Side-chain edits in a nanobody modelled against an anti-sigma factor antagonist

The target, an anti-sigma factor antagonist from Halomonadaceae or possibly one domain of it, has the sequence: MFSIEKHDDGEGTVTLNLSGQFDFNAYSEFKPKQTEALDTPGAKFIVLDLSRLDYLDSAALGTLLLLREKAQDRGIEIVIRGATGVVQEILEIAHFQRMFRFID

The starting binder is a 124-residue nanobody with the sequence: QVQLQESGGGLVQAGDSLRLSCAASGRSFSDYDMGWFRQAPGKEREFVAGILPAASLTHYADFVKGRFTISRDNVKNTVYLQMNSLKPEDTAVYYCAAAKSIDFSTGPVYFGYWGQGTQVTVSS

Backbone model:
């Protein structure tokens, strides 16, 4: 089961906490939170917190790349936090460390 | 156009703590990524810690293992590096650096502004 929570952390930062399985079926849950984060007044960073995420597939990777493009259009940087295990391995294979900044 | 000046270095014993400060002057400090790098004699300069314009967004090199904490005060235009549990291997010149946020920014090649450095020496 996939879930996503949005938190406005101040200083132009919005955090999206992802949990569970980020696959094709998760898009209907992800899209509204993506839109809310992108439309947040004053946003400069969107943090994708993956610490509770168990898995993601190729559809999810594509969704994150599209988010990055939309964020760039608005002057917002997407940063990734908390990826571990198989999630970190999948992101490395997809070369996300070359496209997103990973933070602690 | 930012100018950086480090302070707080010195000679300490293993296990001690030091706090480095980096005073920034010039425009738009609050928009810069800030970082600390270090260089030991005969070695290449290496990343220690970084902090984005949002002060909660930080990254650390593995070798500091939660011993060092980077922070910033955007009102005082200052970046800090709190160094705890210092080891002789931490002996180096420590540099403060600044970059504008850009897509895919990594490592020292993307930092355009540097301080002069402050020496930290940790004896056994």

In the starting model, the binder's CDR2 loop lies against target Thr13, Phe45 and Val47, on strands, and Glu11, Arg101, Ile103 and Asp104, in loops. CDR1 also reaches target Arg101, and binder Asp103 in CDR3 hydrogen-bonds to target Gln72. Numbering is sequential along each chain and follows no antibody scheme. All structures here, and all gains, losses and ties, are computational estimates rather than measurements. Each variant carries one binder edit and is compared with the parent, the best design up to that point.

L52A, applied to the starting design, yields a much looser predicted binder. Binder Leu52 in CDR2 rests against target Phe45 and Arg101, whereas the alanine variant cannot be placed on the target with confidence. A methyl group is probably too short to cover the aromatic ring and the aliphatic stem of the arginine.

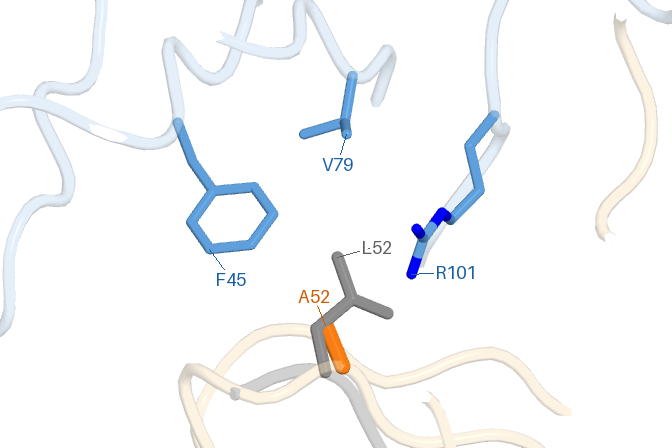
L52A beside target Phe45, Val79 and Arg101, with the old side chain in gray, the new one in orange and target residues in blue. Throughout, dashed lines are the polar contacts of just the one model drawn; the text counts only contacts that most of the models share.

S105E likely makes the binder looser than the parent. Binder Ser105 in CDR3 has no consistent contact with the target, yet with glutamate there the binding position becomes uncertain. The contacts do not explain this, although a longer, charged side chain could disturb the loop.

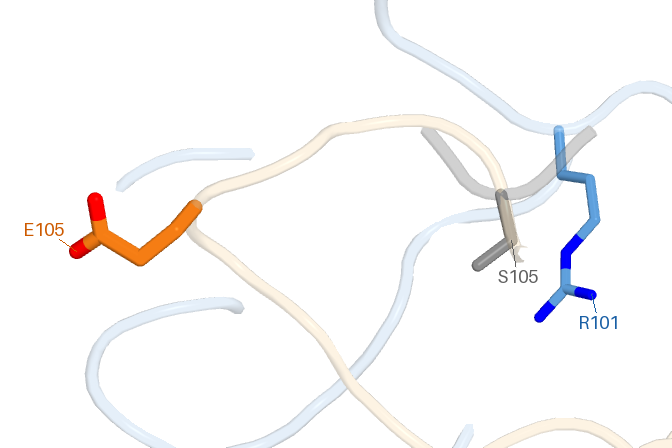
S105E near target Arg101, with the variant laid onto the earlier design's pose.

Were the binder to take on F111N, the predicted result would be a large improvement in binding. Neither phenylalanine nor asparagine at this CDR3 position keeps in contact with the target, so the gain has no direct explanation at the interface. Exchanging a bulky ring for a small polar amide may let the loop settle into a more suitable shape. This variant becomes the parent.

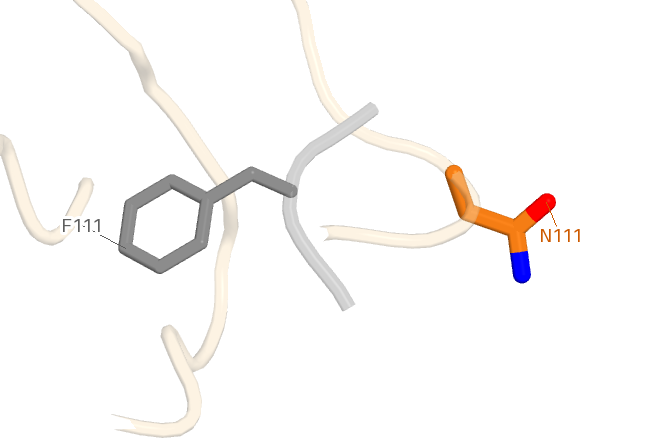
F111N, with the old binder laid onto the new pose and no target residue close enough to be drawn.

The next edit, F104E, is predicted to hurt binding. Binder Phe104 in CDR3 only grazes target Arg101, Phe102 and Ile103, and glutamate makes no lasting contact. The parent's backbone hydrogen bond from binder Ile102 to target Arg101 also disappears, which suggests that the ring helps to position this stretch of the loop.

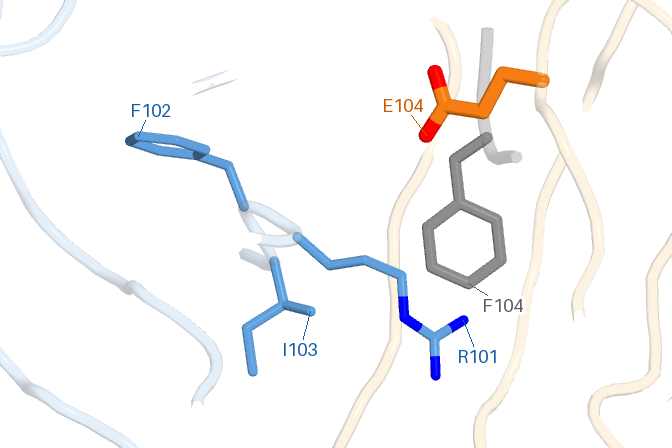
F104E beside target Arg101, Phe102 and Ile103.

Introducing L52I gives a steep decline in predicted binding. Isoleucine still lies against target Phe45 and Arg101, as leucine does, but binder Leu57 loses its packing on target Thr13 and Phe45. Branching closer to the backbone may shift the rest of CDR2. Together with the alanine result, this suggests that position 52 needs both the reach and the shape of leucine.

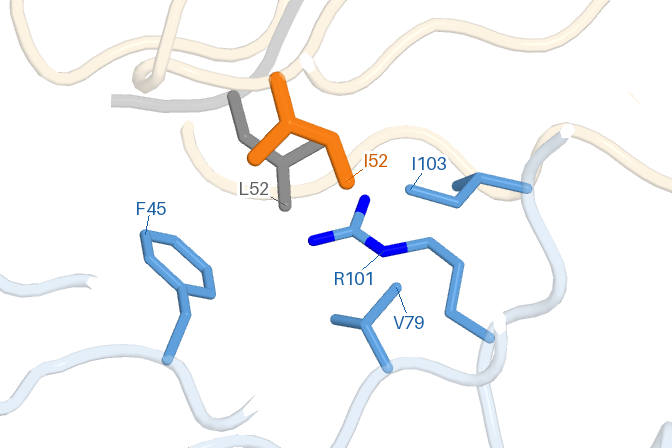
L52I among target Phe45, Val79, Arg101 and Ile103.

F104D, applied to the parent, yields a far looser binder in the model. Aspartate gives up the light contact of the ring with target Arg101, Phe102 and Ile103, and the hydrogen bond from binder His59 to target Asp104 is lost too. Neither acid gains a salt bridge from the nearby arginine, and both may be poor substitutes for a ring beside hydrophobic residues.

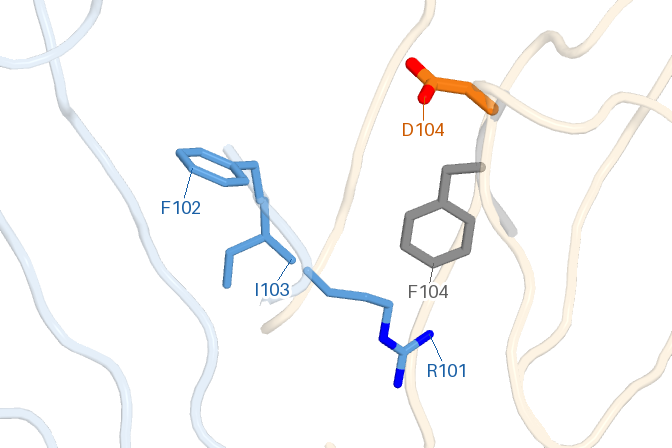
F104D beside target Arg101, Phe102 and Ile103.

F104T likely loosens binding relative to the parent. Threonine does not maintain the ring's contact with the target. Binder Leu57 also comes away from target Thr13, and binder Ile102 loses its backbone hydrogen bond to target Arg101. Since threonine is neutral, negative charge alone cannot account for the losses at this position, and the missing ring is the likelier common cause.

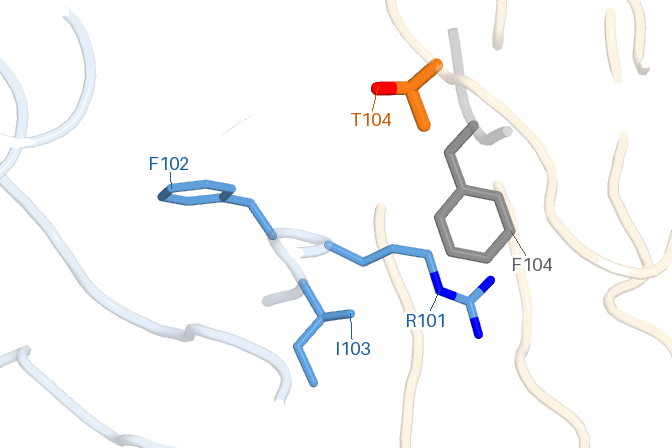
F104T beside target Arg101, Phe102 and Ile103.

With D33Y, the expected result is a large loss of binding. Binder Asp33 in CDR1 forms a salt bridge with target Arg101, while the tyrosine variant has no dependable placement on the target. The edit removes the charge that complements the arginine and adds considerable bulk, and this variant cannot separate the two effects.

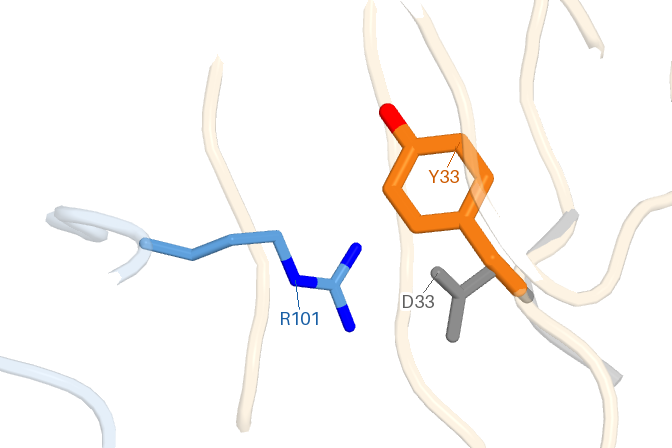
D33Y near target Arg101, with the variant laid onto the earlier design's pose.

S101K is predicted to help binding. Binder Ser101 in CDR3 only brushes target Arg101, whereas lysine packs along that residue and forms a salt bridge with target Glu77. This brings its positive charge close to that of the arginine, but the new ion pair and packing appear to outweigh the repulsion. The variant, carrying F111N and S101K, becomes the parent.

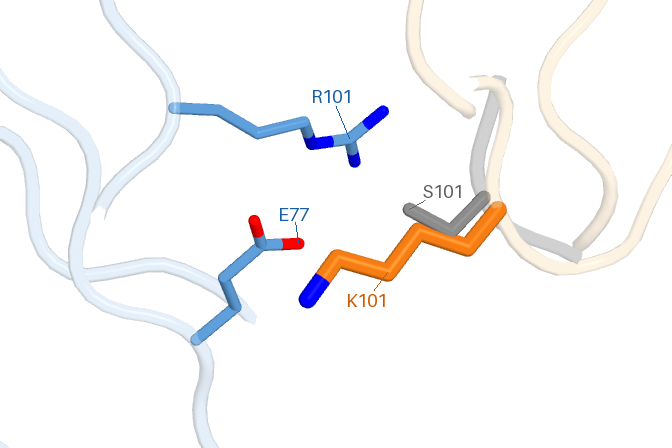
S101K with target Glu77 and Arg101.

Introducing L57V brings a sharp decline in modelled binding. Binder Leu57 in CDR2 sits against target Thr13, Phe45, Val47 and Ile103, but the shorter valine no longer reaches Phe45 and only skims the others. Binder Ala54 also loses target Phe45, and binder Thr58 and His59 lose their hydrogen bonds to target Asp104. Leucine thus seems to seat the whole loop on this largely hydrophobic patch.

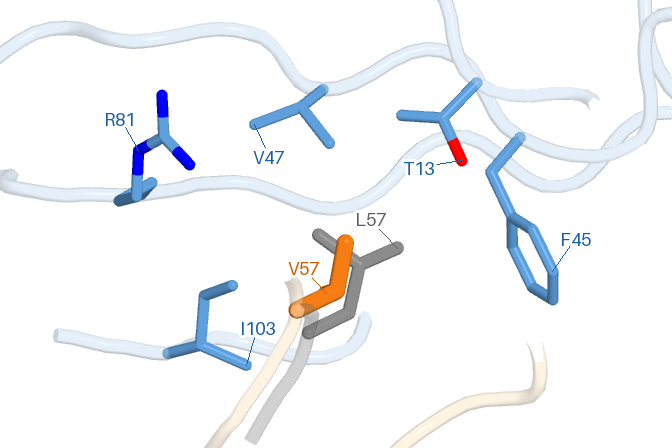
L57V among target Thr13, Phe45, Val47, Arg81 and Ile103.

G112A yields a binder predicted to be about equivalent to the parent. Neither glycine nor alanine at this CDR3 position engages the target in a sustained way. The loop apparently accommodates the added methyl group without benefit, and the edit is not carried forward.

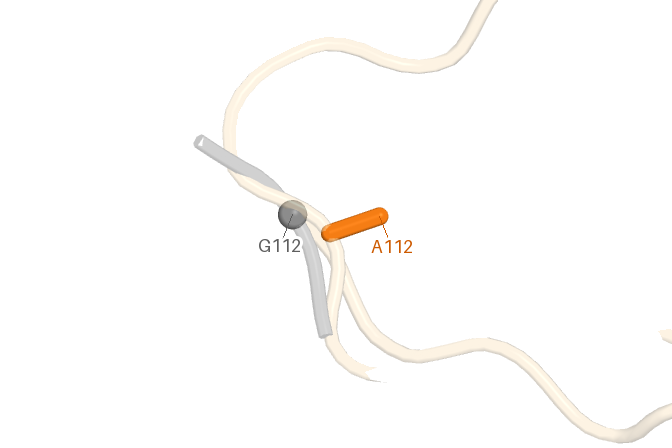
G112A, with no target residue close enough to be drawn.

L57F likely makes the binder much looser than the parent. In place of leucine's fit against target Thr13, Phe45, Val47 and Ile103, the model finds no reliable arrangement of the complex. Valine and phenylalanine are both hydrophobic, so the patch appears to select for size and shape, with one too short and the other probably too bulky.

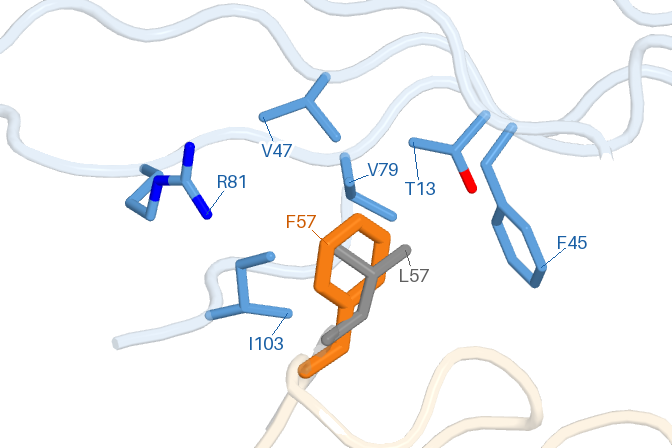
L57F among target Thr13, Phe45, Val47, Val79, Arg81 and Ile103.

Were the binder to take on A54G, predicted binding would be essentially unchanged. The methyl group of binder Ala54 in CDR2 lies on target Phe45, while glycine makes only glancing contact with target Glu11, Thr13 and Phe45. That methyl group seems to contribute little, and the parent is retained.

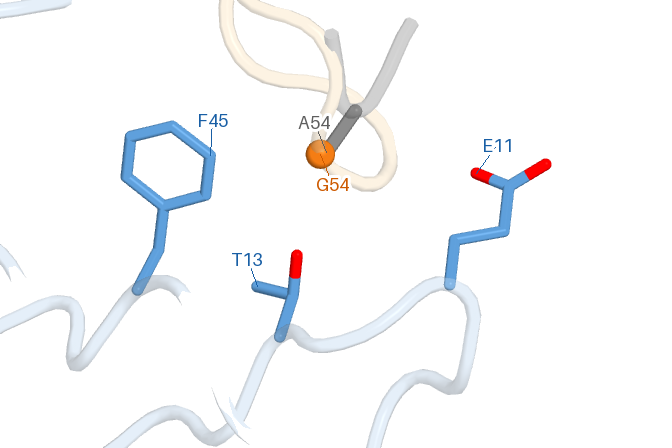
A54G near target Glu11, Thr13 and Phe45.

Back in CDR3, F104I is predicted to hurt binding. Isoleucine preserves hydrophobic character but not the faint contact of phenylalanine with target Arg101, Phe102 and Ile103. With acidic, polar and aliphatic replacements all faring worse, the size or flat shape of the ring probably matters, perhaps in supporting the loop itself.

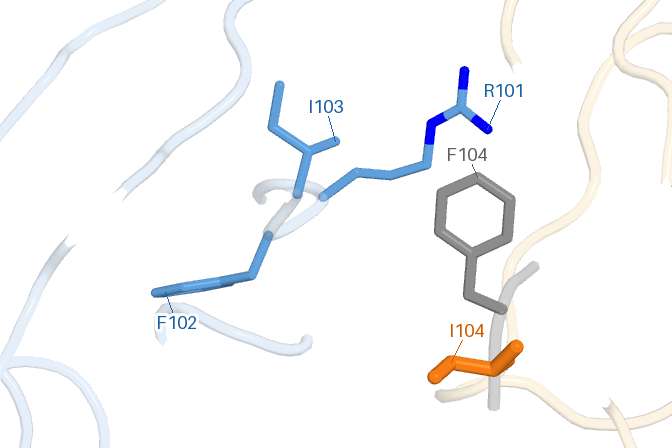
F104I beside target Arg101, Phe102 and Ile103.

Introducing A55F lowers the expected binding. Binder Ala55 in CDR2 makes a backbone hydrogen bond to target Glu11, and phenylalanine replaces this with packing against the same residue. A ring laid against an acidic side chain is plausibly a poor exchange for a well-placed hydrogen bond.

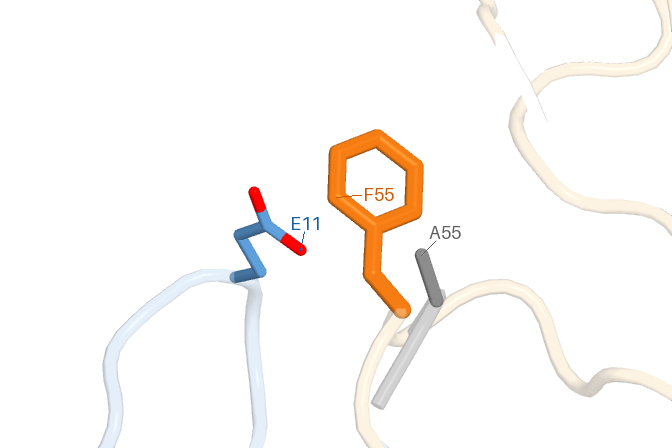
A55F next to target Glu11.

S56Q, applied to the parent, yields a binder of about the same predicted strength. Binder Ser56 in CDR2 is in marginal contact with target Glu11, and the longer glutamine extends this to target Asp9, Gly10 and Thr13. All of these contacts remain light, which may be why the extra reach gains nothing. The edit is not kept.

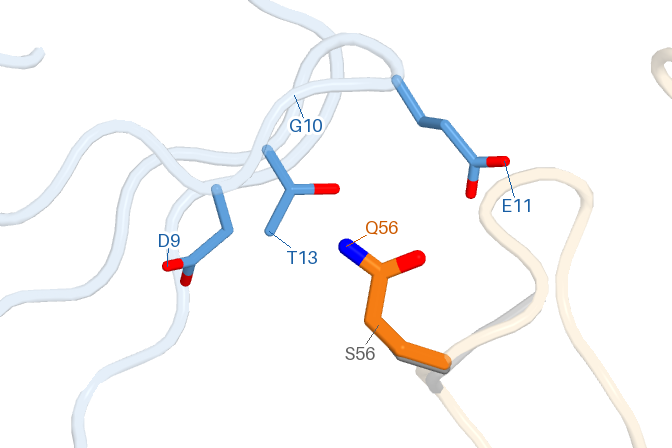
S56Q near target Asp9, Gly10, Glu11 and Thr13.

D33Q likely makes the binder looser than the parent. Glutamine hydrogen-bonds to target Arg101 but cannot form the salt bridge that aspartate does. Binder Lys101 also loses its salt bridge with target Glu77 and moves away from the arginine. The aspartate may therefore both hold the arginine and offset its charge, allowing the lysine to lie alongside.

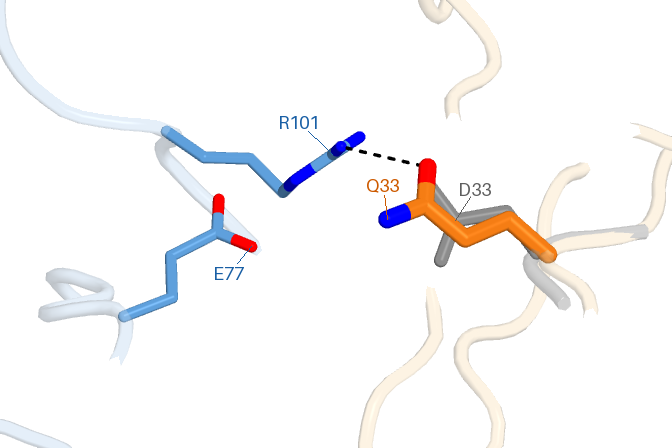
D33Q with target Glu77 and Arg101.

With D33S, the computed result is a large loss of binding. The salt bridge to target Arg101 is removed, and the variant has no well-defined position on the target. Because serine is small, bulk cannot be the shared problem at position 33. Loss of the negative charge fits all three replacements, with the hydrogen bond of glutamine perhaps softening the cost.

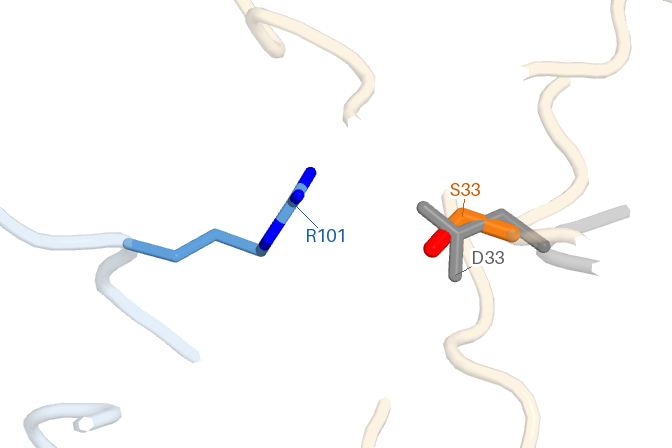
D33S near target Arg101.

K101V is predicted to hurt binding severely. Binder Lys101 pairs with target Glu77 and lies along target Arg101, whereas the valine variant cannot be positioned with confidence. Valine relieves the like-charge repulsion but has neither the length nor the charge to pair with the glutamate. Serine also lacks both and still allows a placed complex, so valine's branched, nonpolar shape may carry a further cost.

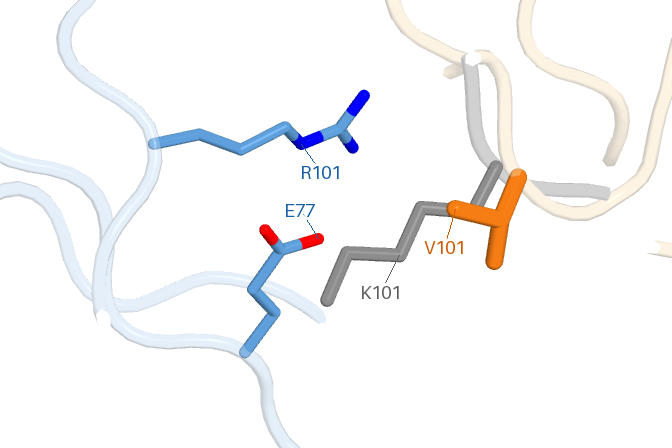
K101V near target Glu77 and Arg101, with the variant laid onto the earlier design's pose.

The best design overall carries F111N and S101K, and its predicted binding is far better than that of the starting design. Its sequence is: QVQLQESGGGLVQAGDSLRLSCAASGRSFSDYDMGWFRQAPGKEREFVAGILPAASLTHYADFVKGRFTISRDNVKNTVYLQMNSLKPEDTAVYYCAAAKKIDFSTGPVYNGYWGQGTQVTVSS

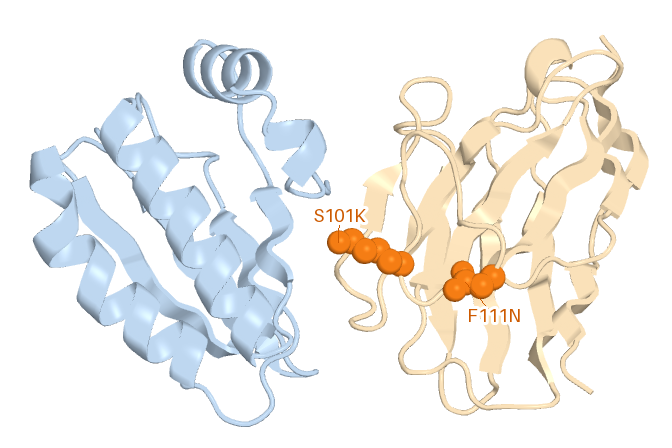
The whole final complex, with the target in pale blue, the binder in pale orange and the side chains that differ from the start as orange spheres.

The final interface is modelled with moderate confidence. At its hydrophobic centre, the predictions favor leucine at binder position 52, against target Phe45 and Arg101, and at position 57, against target Thr13, Phe45, Val47 and Ile103. Smaller, differently branched or aromatic replacements are strongly disfavored where tried. Binder Pro53 and Ala54 add packing on target Phe45.

Around this centre, the predictions favor complementary charges and hydrogen bonds. Target Arg101 is best served by aspartate at binder position 33, and target Glu77 by lysine at position 101, while the backbone of binder Ile102 also bonds to the arginine. Alanine is preferred to a ring at binder position 55, where the backbone bonds to target Glu11. Target Asp104 is held by hydrogen bonds from binder Thr58, His59 and framework Tyr60, and by a salt bridge from framework Lys65, although none of these positions is tested by an edit.

In CDR3, the predictions also favor phenylalanine at position 104, serine over glutamate at 105 and asparagine over phenylalanine at 111, despite little or no direct contact with the target. The modest changes tried at binder positions 54, 56 and 112 are tolerated. The edits to avoid, on these predictions, are chiefly those that reshape either leucine, remove either charge at positions 33 and 101, or take the ring from binder position 104.